User: The target is V-type proton ATPase subunit G from Neurospora crassa.

Target sequence: MSAQKSAGIQLLLDAEREATKIVQKAREYRTKRVREARDEAKKEIEAYKAQKEAEFKKFEAEHTQGNQAAQEEANAEAEARIREIKEAGNKNREQVIKDLLHAVFTPSPEAMAAH

Starting minibinder: SKEAIIRRIEGLIDKVDDSADRVSEDQDDDAANPGAPDAELDKKLLDEIAAAHPKVRRKLVAILAAVNS

Predicted starting complex, target first:
């Protein structure tokens, strides 16, 4: 019976205990690795989203700034042209009025000049 | 029973080998990301597994051979 049979059972139990430790340590490593991989993937996704958001904001700013600047420039040119036309029209009207007053029968369009 | 013990030992060998293989696969992925903040601790776990695996496998195989004789 005896000590040999008892020693064999003890060897099996010890080996099983050691194998279980290896499996548990491997499970701990894999659980940690999965968590780290998920966290790394989250960081990569957030970095990608931040990069794309920055690219879109840069594109929007360039597009908006260009359009606004061009629009403001065109408006300023249009306003300047309108001013020039009005000034030229007032000058021409004043000149025509001077010429007609020299002929003594032209009415004064001063109300038009006020605009 | 003798067959139940054999099946149990064979199952343990398979679990230990599978665990070591999976850890080795994950280690290859870690090599692509060397800046991980827990790299030192992960290396200690890997070293412990790598050191213990062949010793425990050898013991299980020896017990299996003794039981099968």
């Amino acid at each position: 019976m005896s000590a040999q049979k008892s020693a064999g059972i003890q060897l099996l139990l010890d080996a099983e205990r050691e194998a279980t430790k290896i499996v548990q340590k491997a499970r701990e490593y894999r659980t940690k690795r999965v968590r780290e991989a998920r966290d790394e993937a989250k960081k990569e996704i957030e970095a990608y989203k931040a990069q794309k958001e920055a690219e879109f904001k840069k594109f929007e700013a360039e597009h908006t700034q260009g359009n606004q600047a061009a629009q403001e420039e065109a408006n300023a040119e249009a306003e300047a042209r309108i001013r020039e036309i009005k000034e030229a029209g007032n000058k021409n009207r004043e000149q025509v009025i001077k010429d007609l007053l020299h002929a003594v029968f032209t009415p004064s369009p001063e109300a038009m000049a006020a605009h | 029973s003798k067959e139940a013990i054999i099946r149990r030992i064979e199952g343990l060998i398979d679990k230990v080998d599978d665990s070591a293989d999976r850890v080795s696969e994950d280690q290859d992925d870690d090599a692509a990301n060397p800046g991980a903040p827990d790299a030192e601790l992960d290396k200690k776990l890997l070293d412990e597994i790598a050191a213990a695996h062949p010793k425990v496998r050898r013991k299980l195989v020896a017990i299996l051979a003794a039981v099968n004789s």

All structures and binding outcomes here are computed predictions, not measurements.

Are the binder mutations R22I and A52G likely to hurt the interaction?

Model: No, predicted binding stays about the same. Binder helix 1 trades a charged arginine for a branched hydrophobic residue, and helix 2 loses a methyl group. Neither design is placed reliably on the target, so contacts offer no explanation. The starting design remains the current lead.

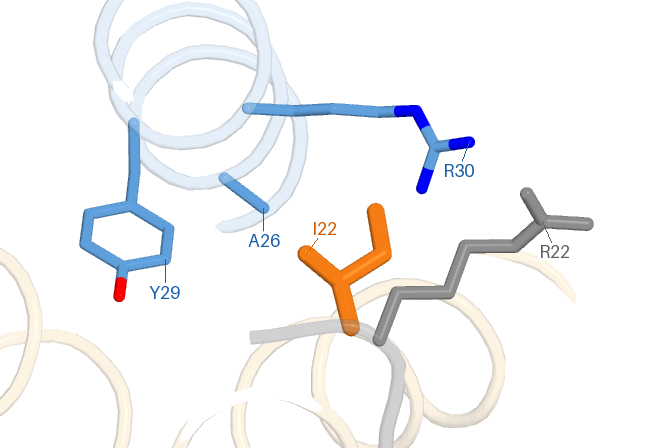
R22I is shown near target A26, Y29 and R30, with the old side chain gray, the new one orange and target residues blue. Here and below, any dashes link polar atoms that lie close in one sampled model; some don't hold up in repeat predictions, and the text doesn't count them.

User: Is the V16K and S19W mutant better, worse or the same as the current lead?

Model: Worse, by prediction. Helix 1 gains a charge in place of a hydrophobic valine, and a bulky ring in place of a small serine one turn away. Either could be responsible, and the binding geometry is uncertain before and after.

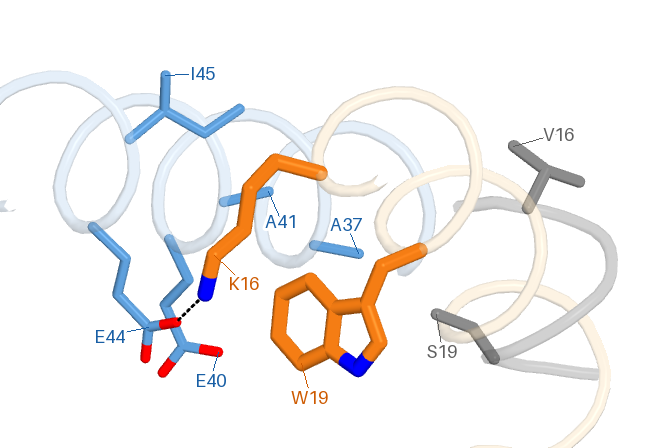
V16K and S19W appear with target A37, E40, A41, E44 and I45, with the old binder overlaid on the new pose.

User: Do S19G and L45A make the binder stickier?

Model: No, it is predicted to be less sticky. Both mutations shorten side chains, one on each helix. Glycine can also loosen a helix, but without a dependable model of either complex, that is only a possible cause.

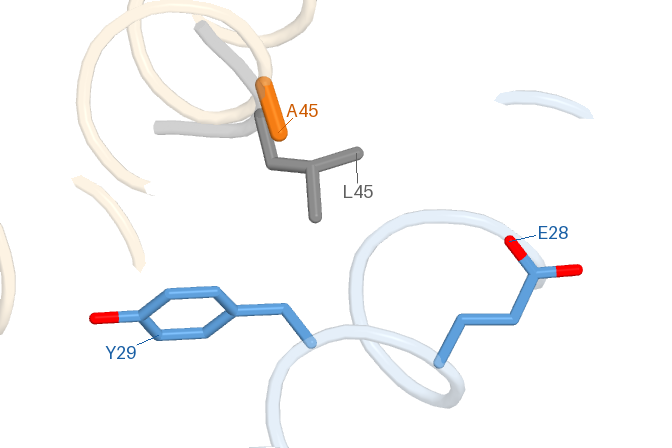
L45A is shown beside target E28 and Y29.

User: Would V23F with D42Y be a step backward?

Model: No, the prediction is closer to standing still. Each helix gains an aromatic ring, but the binder still has no well-defined position on the target.

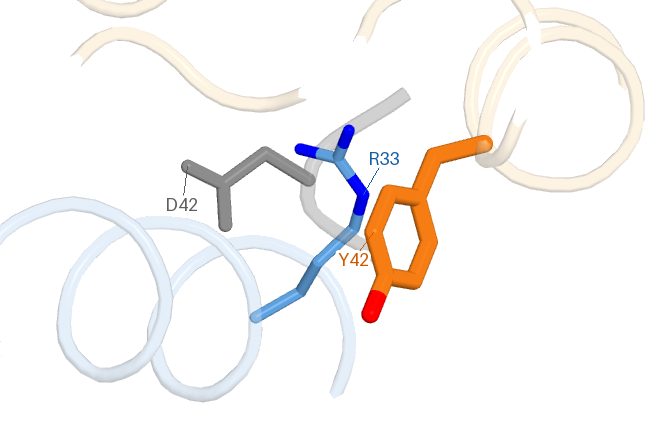
D42Y appears near target R33, with the old binder superimposed on the new pose.

User: Is D29E with K43E likely to harm binding?

Model: No, it is expected to stay about the same. One mutation lengthens an acidic side chain on helix 1, and the other reverses a charge on helix 2. How the binder docks remains unresolved, and neither is kept.

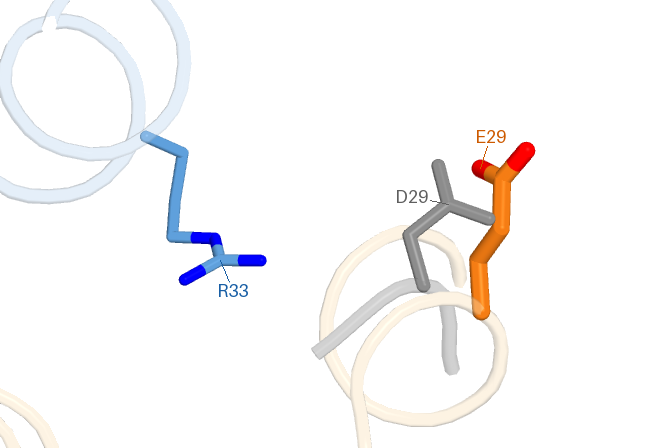
D29E is shown near target R33.

User: How does R22M with D30V compare with the current lead?

Model: It is predicted to be far better, and the binder now takes up a credible position. On helix 1, M22 nestles against target R30 and A103 and makes a backbone hydrogen bond to R30, while binder V30 only grazes target Y29. Flexible, uncharged methionine may suit the hydrocarbon stem of target R30 better than another arginine does, though the two mutations are not tested separately. This mutant becomes the current lead.

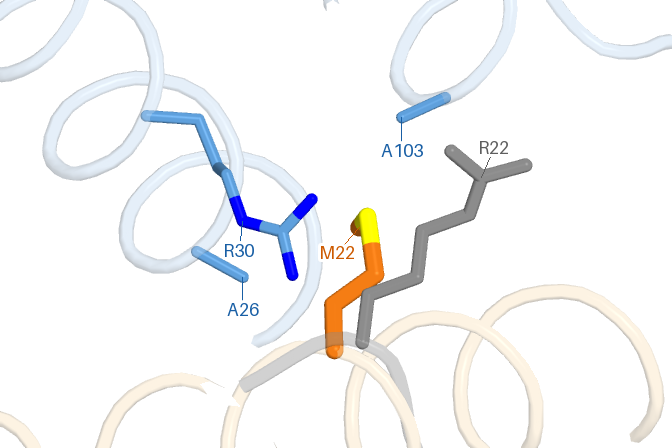
R22M appears with target A26, R30 and A103, with the old binder overlaid on the new pose.

User: Does adding L45A and A52G make it stickier?

Model: Yes, stickier in the model. On helix 2, L45 brushes target K25 and Y29, whereas A45 has no lasting contact. Binder A52 rests against target I22, which G52 only skims. Elsewhere, binder M22 and I49 gain packing with target A26, and binder H53 takes over from V56 against target I22. Removing bulk may let these neighbours settle closer. Both mutations are carried forward.

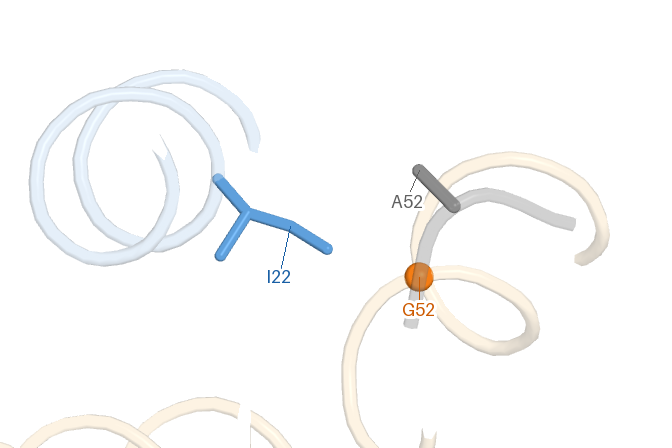
A52G is shown beside target I22.

User: Would L41A set the binder back?

Model: No, computed binding hardly moves. Neither leucine nor alanine at this helix 2 position keeps contact with the target. There are shifts elsewhere: binder K15 meets target E110 and binder D18 hydrogen-bonds to target S108, but binder E25 nears the like-charged target D99. Binder M22 and I63 also lose their packing with target A26 and L11, respectively. These changes may cancel out, and the current lead stays.

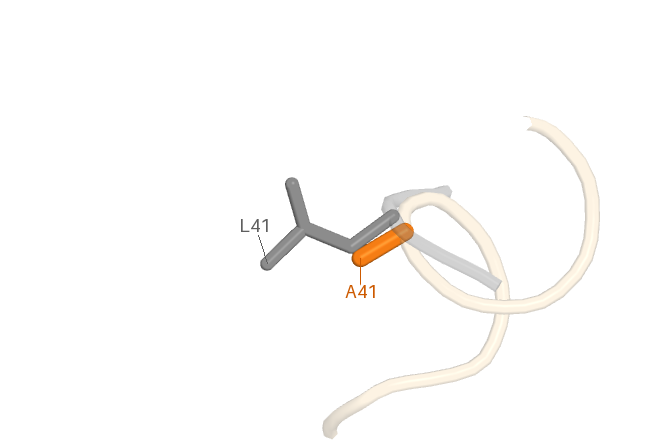
L41A is shown with no target residue close enough to draw.

User: Are I5L and K15M likely to weaken the interaction?

Model: No, it is predicted to be much the same. On helix 1, position 5 lightly touches target L12 with either side chain. Binder K15 grazes target V23, while M15 packs against target A19 and V23. Binder D38 also comes near target E36, and repulsion between the two acids might offset the added packing. Neither mutation is kept.

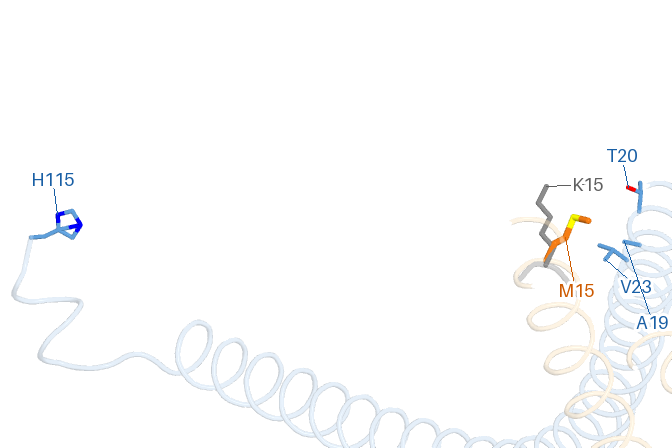
K15M appears with target A19, T20, V23 and H115.

User: Is I49W better, worse or the same as the current lead?

Model: Slightly better, by prediction. On helix 2, I49 lies against target I22, K25 and A26, whereas W49 covers target K25, A26 and Y29. Binder D42 gains a hydrogen bond to that tyrosine, though binder V23 loses its packing with target A26. The broad indole ring plausibly suits the lysine stem and tyrosine ring, with the lost contacts limiting the benefit. I49W joins the current lead.

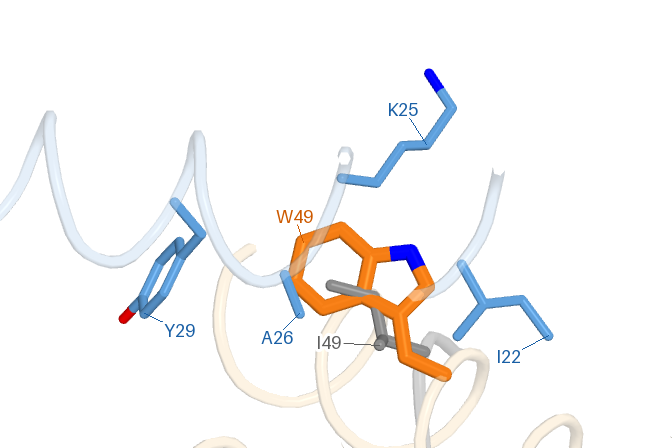
I49W is shown with target I22, K25, A26 and Y29.

User: Do R8N and D42E give a stickier binder?

Model: No, it is predicted to be far less sticky. In the current lead, R8 on helix 1 forms a salt bridge with target E16, and D42 on helix 2 packs against and hydrogen-bonds to target Y29. The mutant cannot be placed reliably. Asparagine lacks the charge for that bridge, and the longer glutamate may misalign the hydrogen bond, so either could contribute.

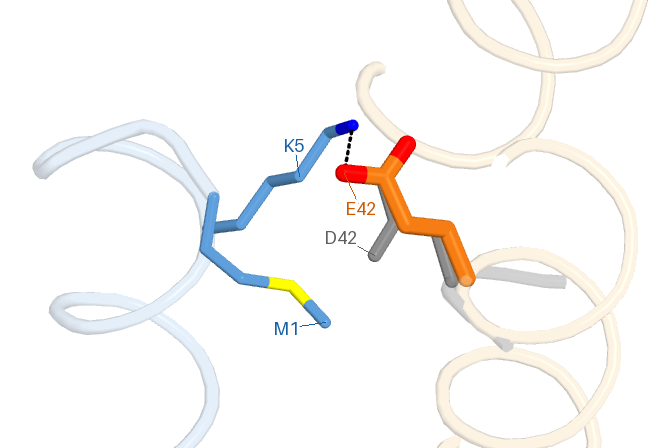
D42E appears with target M1 and K5, with the old binder superimposed on the new pose.

User: Would K15F with S19M be a step backward?

Model: Yes, modelled binding worsens greatly, and the docking becomes uncertain. In the current lead, S19 on helix 1 sits against target V23, which binder K15 just brushes. Two larger side chains may crowd that valine. Position 15 tolerates methionine in an earlier mutant, which casts suspicion on S19M, but a rigid phenylalanine could also be at fault.

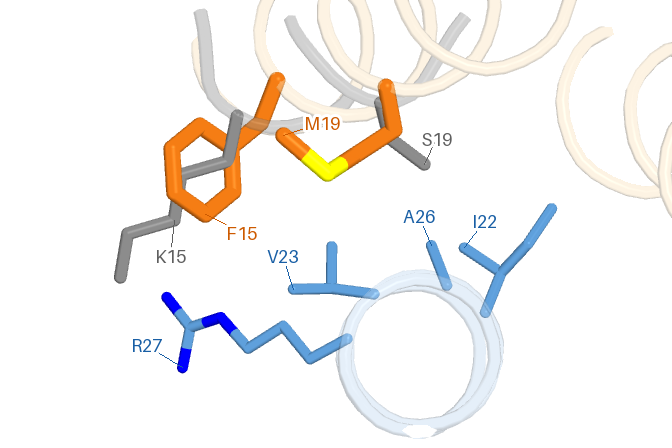
S19M and K15F are shown with target I22, V23, A26 and R27.

User: Is G52M likely to hurt the interaction?

Model: Yes, the predicted loss is large. Despite its size, M52 on helix 2 only skims target I22, as glycine does. Binder W49 loses its packing with target A26, and binder D38 approaches the like-charged target E36. New packing appears between binder V16 and target I22, and between binder D29 and target R33. The extra bulk may disturb how the helices seat, although these contacts do not fully explain so large a drop.

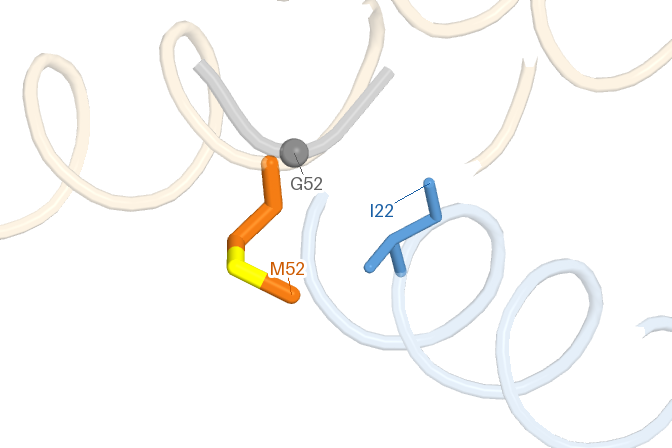
G52M is shown beside target I22.

User: Where does M22I with E25D rank against the current lead?

Model: Far worse in the prediction, with no trustworthy binding geometry. Both positions are on helix 1. Binder M22 lies across target A26, R27 and R30, with a backbone hydrogen bond to R30, and binder E25 forms a salt bridge with that same arginine. Isoleucine branches near the backbone and aspartate is shorter than glutamate, so both may lack the necessary reach.

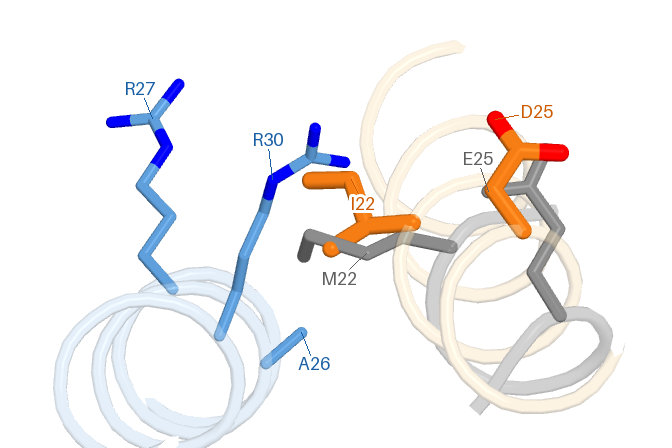
M22I and E25D appear with target A26, R27 and R30.

User: Does pairing E25D with W49I make the binder stickier?

Model: No, it is expected to be less sticky. Binder D25 only grazes target R30, losing the salt bridge. Binder I49 keeps target K25 and A26 but gives up Y29. Binder D42 also leaves that tyrosine and pairs with target R33, while binder V23 regains target A26 and binder D38 nears the acidic target E36. Since W49I undoes only a slight gain, the shortened acid probably adds to the loss. The current lead is unchanged.

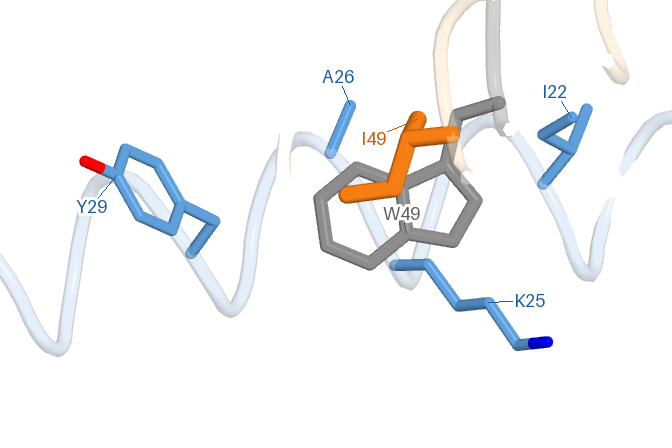
W49I is shown with target I22, K25, A26 and Y29.

User: Would S19M with D26F be a setback?

Model: Yes, predicted binding falls sharply, and the binder no longer has a clear placement. On helix 1 of the current lead, S19 fits against target V23, while D26 packs against target Y29 and forms a salt bridge with target R30. Phenylalanine cannot supply that charge, and methionine may crowd the valine. Their effects cannot be separated here, and neither is kept.

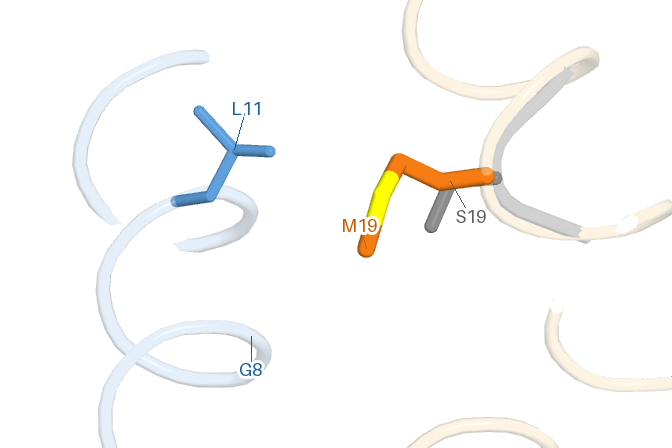
S19M appears with target G8 and L11, with the old binder overlaid on the new pose.

User: Which design is best overall?

Model: The one carrying R22M, D30V, L45A, I49W and A52G. It is predicted to bind far better than the start, with moderate confidence in its modelled interface.

Its sequence is: SKEAIIRRIEGLIDKVDDSADMVSEDQDDVAANPGAPDAELDKKALDEWAAGHPKVRRKLVAILAAVNS

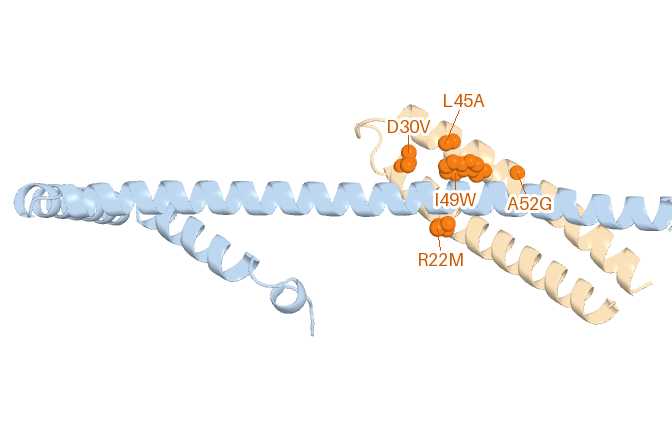
The whole complex shows the target in pale blue and the binder in pale orange, with side chains that differ from the start as orange spheres.

User: What does this target want from a binder?

Model: The predictions favor two helices lying along the target's helical stretch from L11 to R30. Around target R30, they favor a flexible, hydrophobic methionine at binder position 22, with the acids E25 and D26 supplying salt bridges. Target Y29 is held by binder D26, D42, L46 and W49, and tryptophan has a slight edge over isoleucine at position 49.

Further along, binder H53 meets target I22, and the binder's hydrophobic I9, L12, V16, V56, L60 and I63 cover the target from L11 to A19. Positive charges at binder R8 and K59 pair with target E16 and E18, respectively. These roles rest mainly on the modelled structure.

The predictions also favor small residues at binder positions 19 and 52: serine facing target V23 and glycine facing target I22. They argue most directly against methionine at 52. Paired mutations also caution against replacing binder S19, shortening E25, swapping M22 for isoleucine, lengthening D42 to glutamate, or removing the charge from R8 or D26, although none of those changes is tested alone.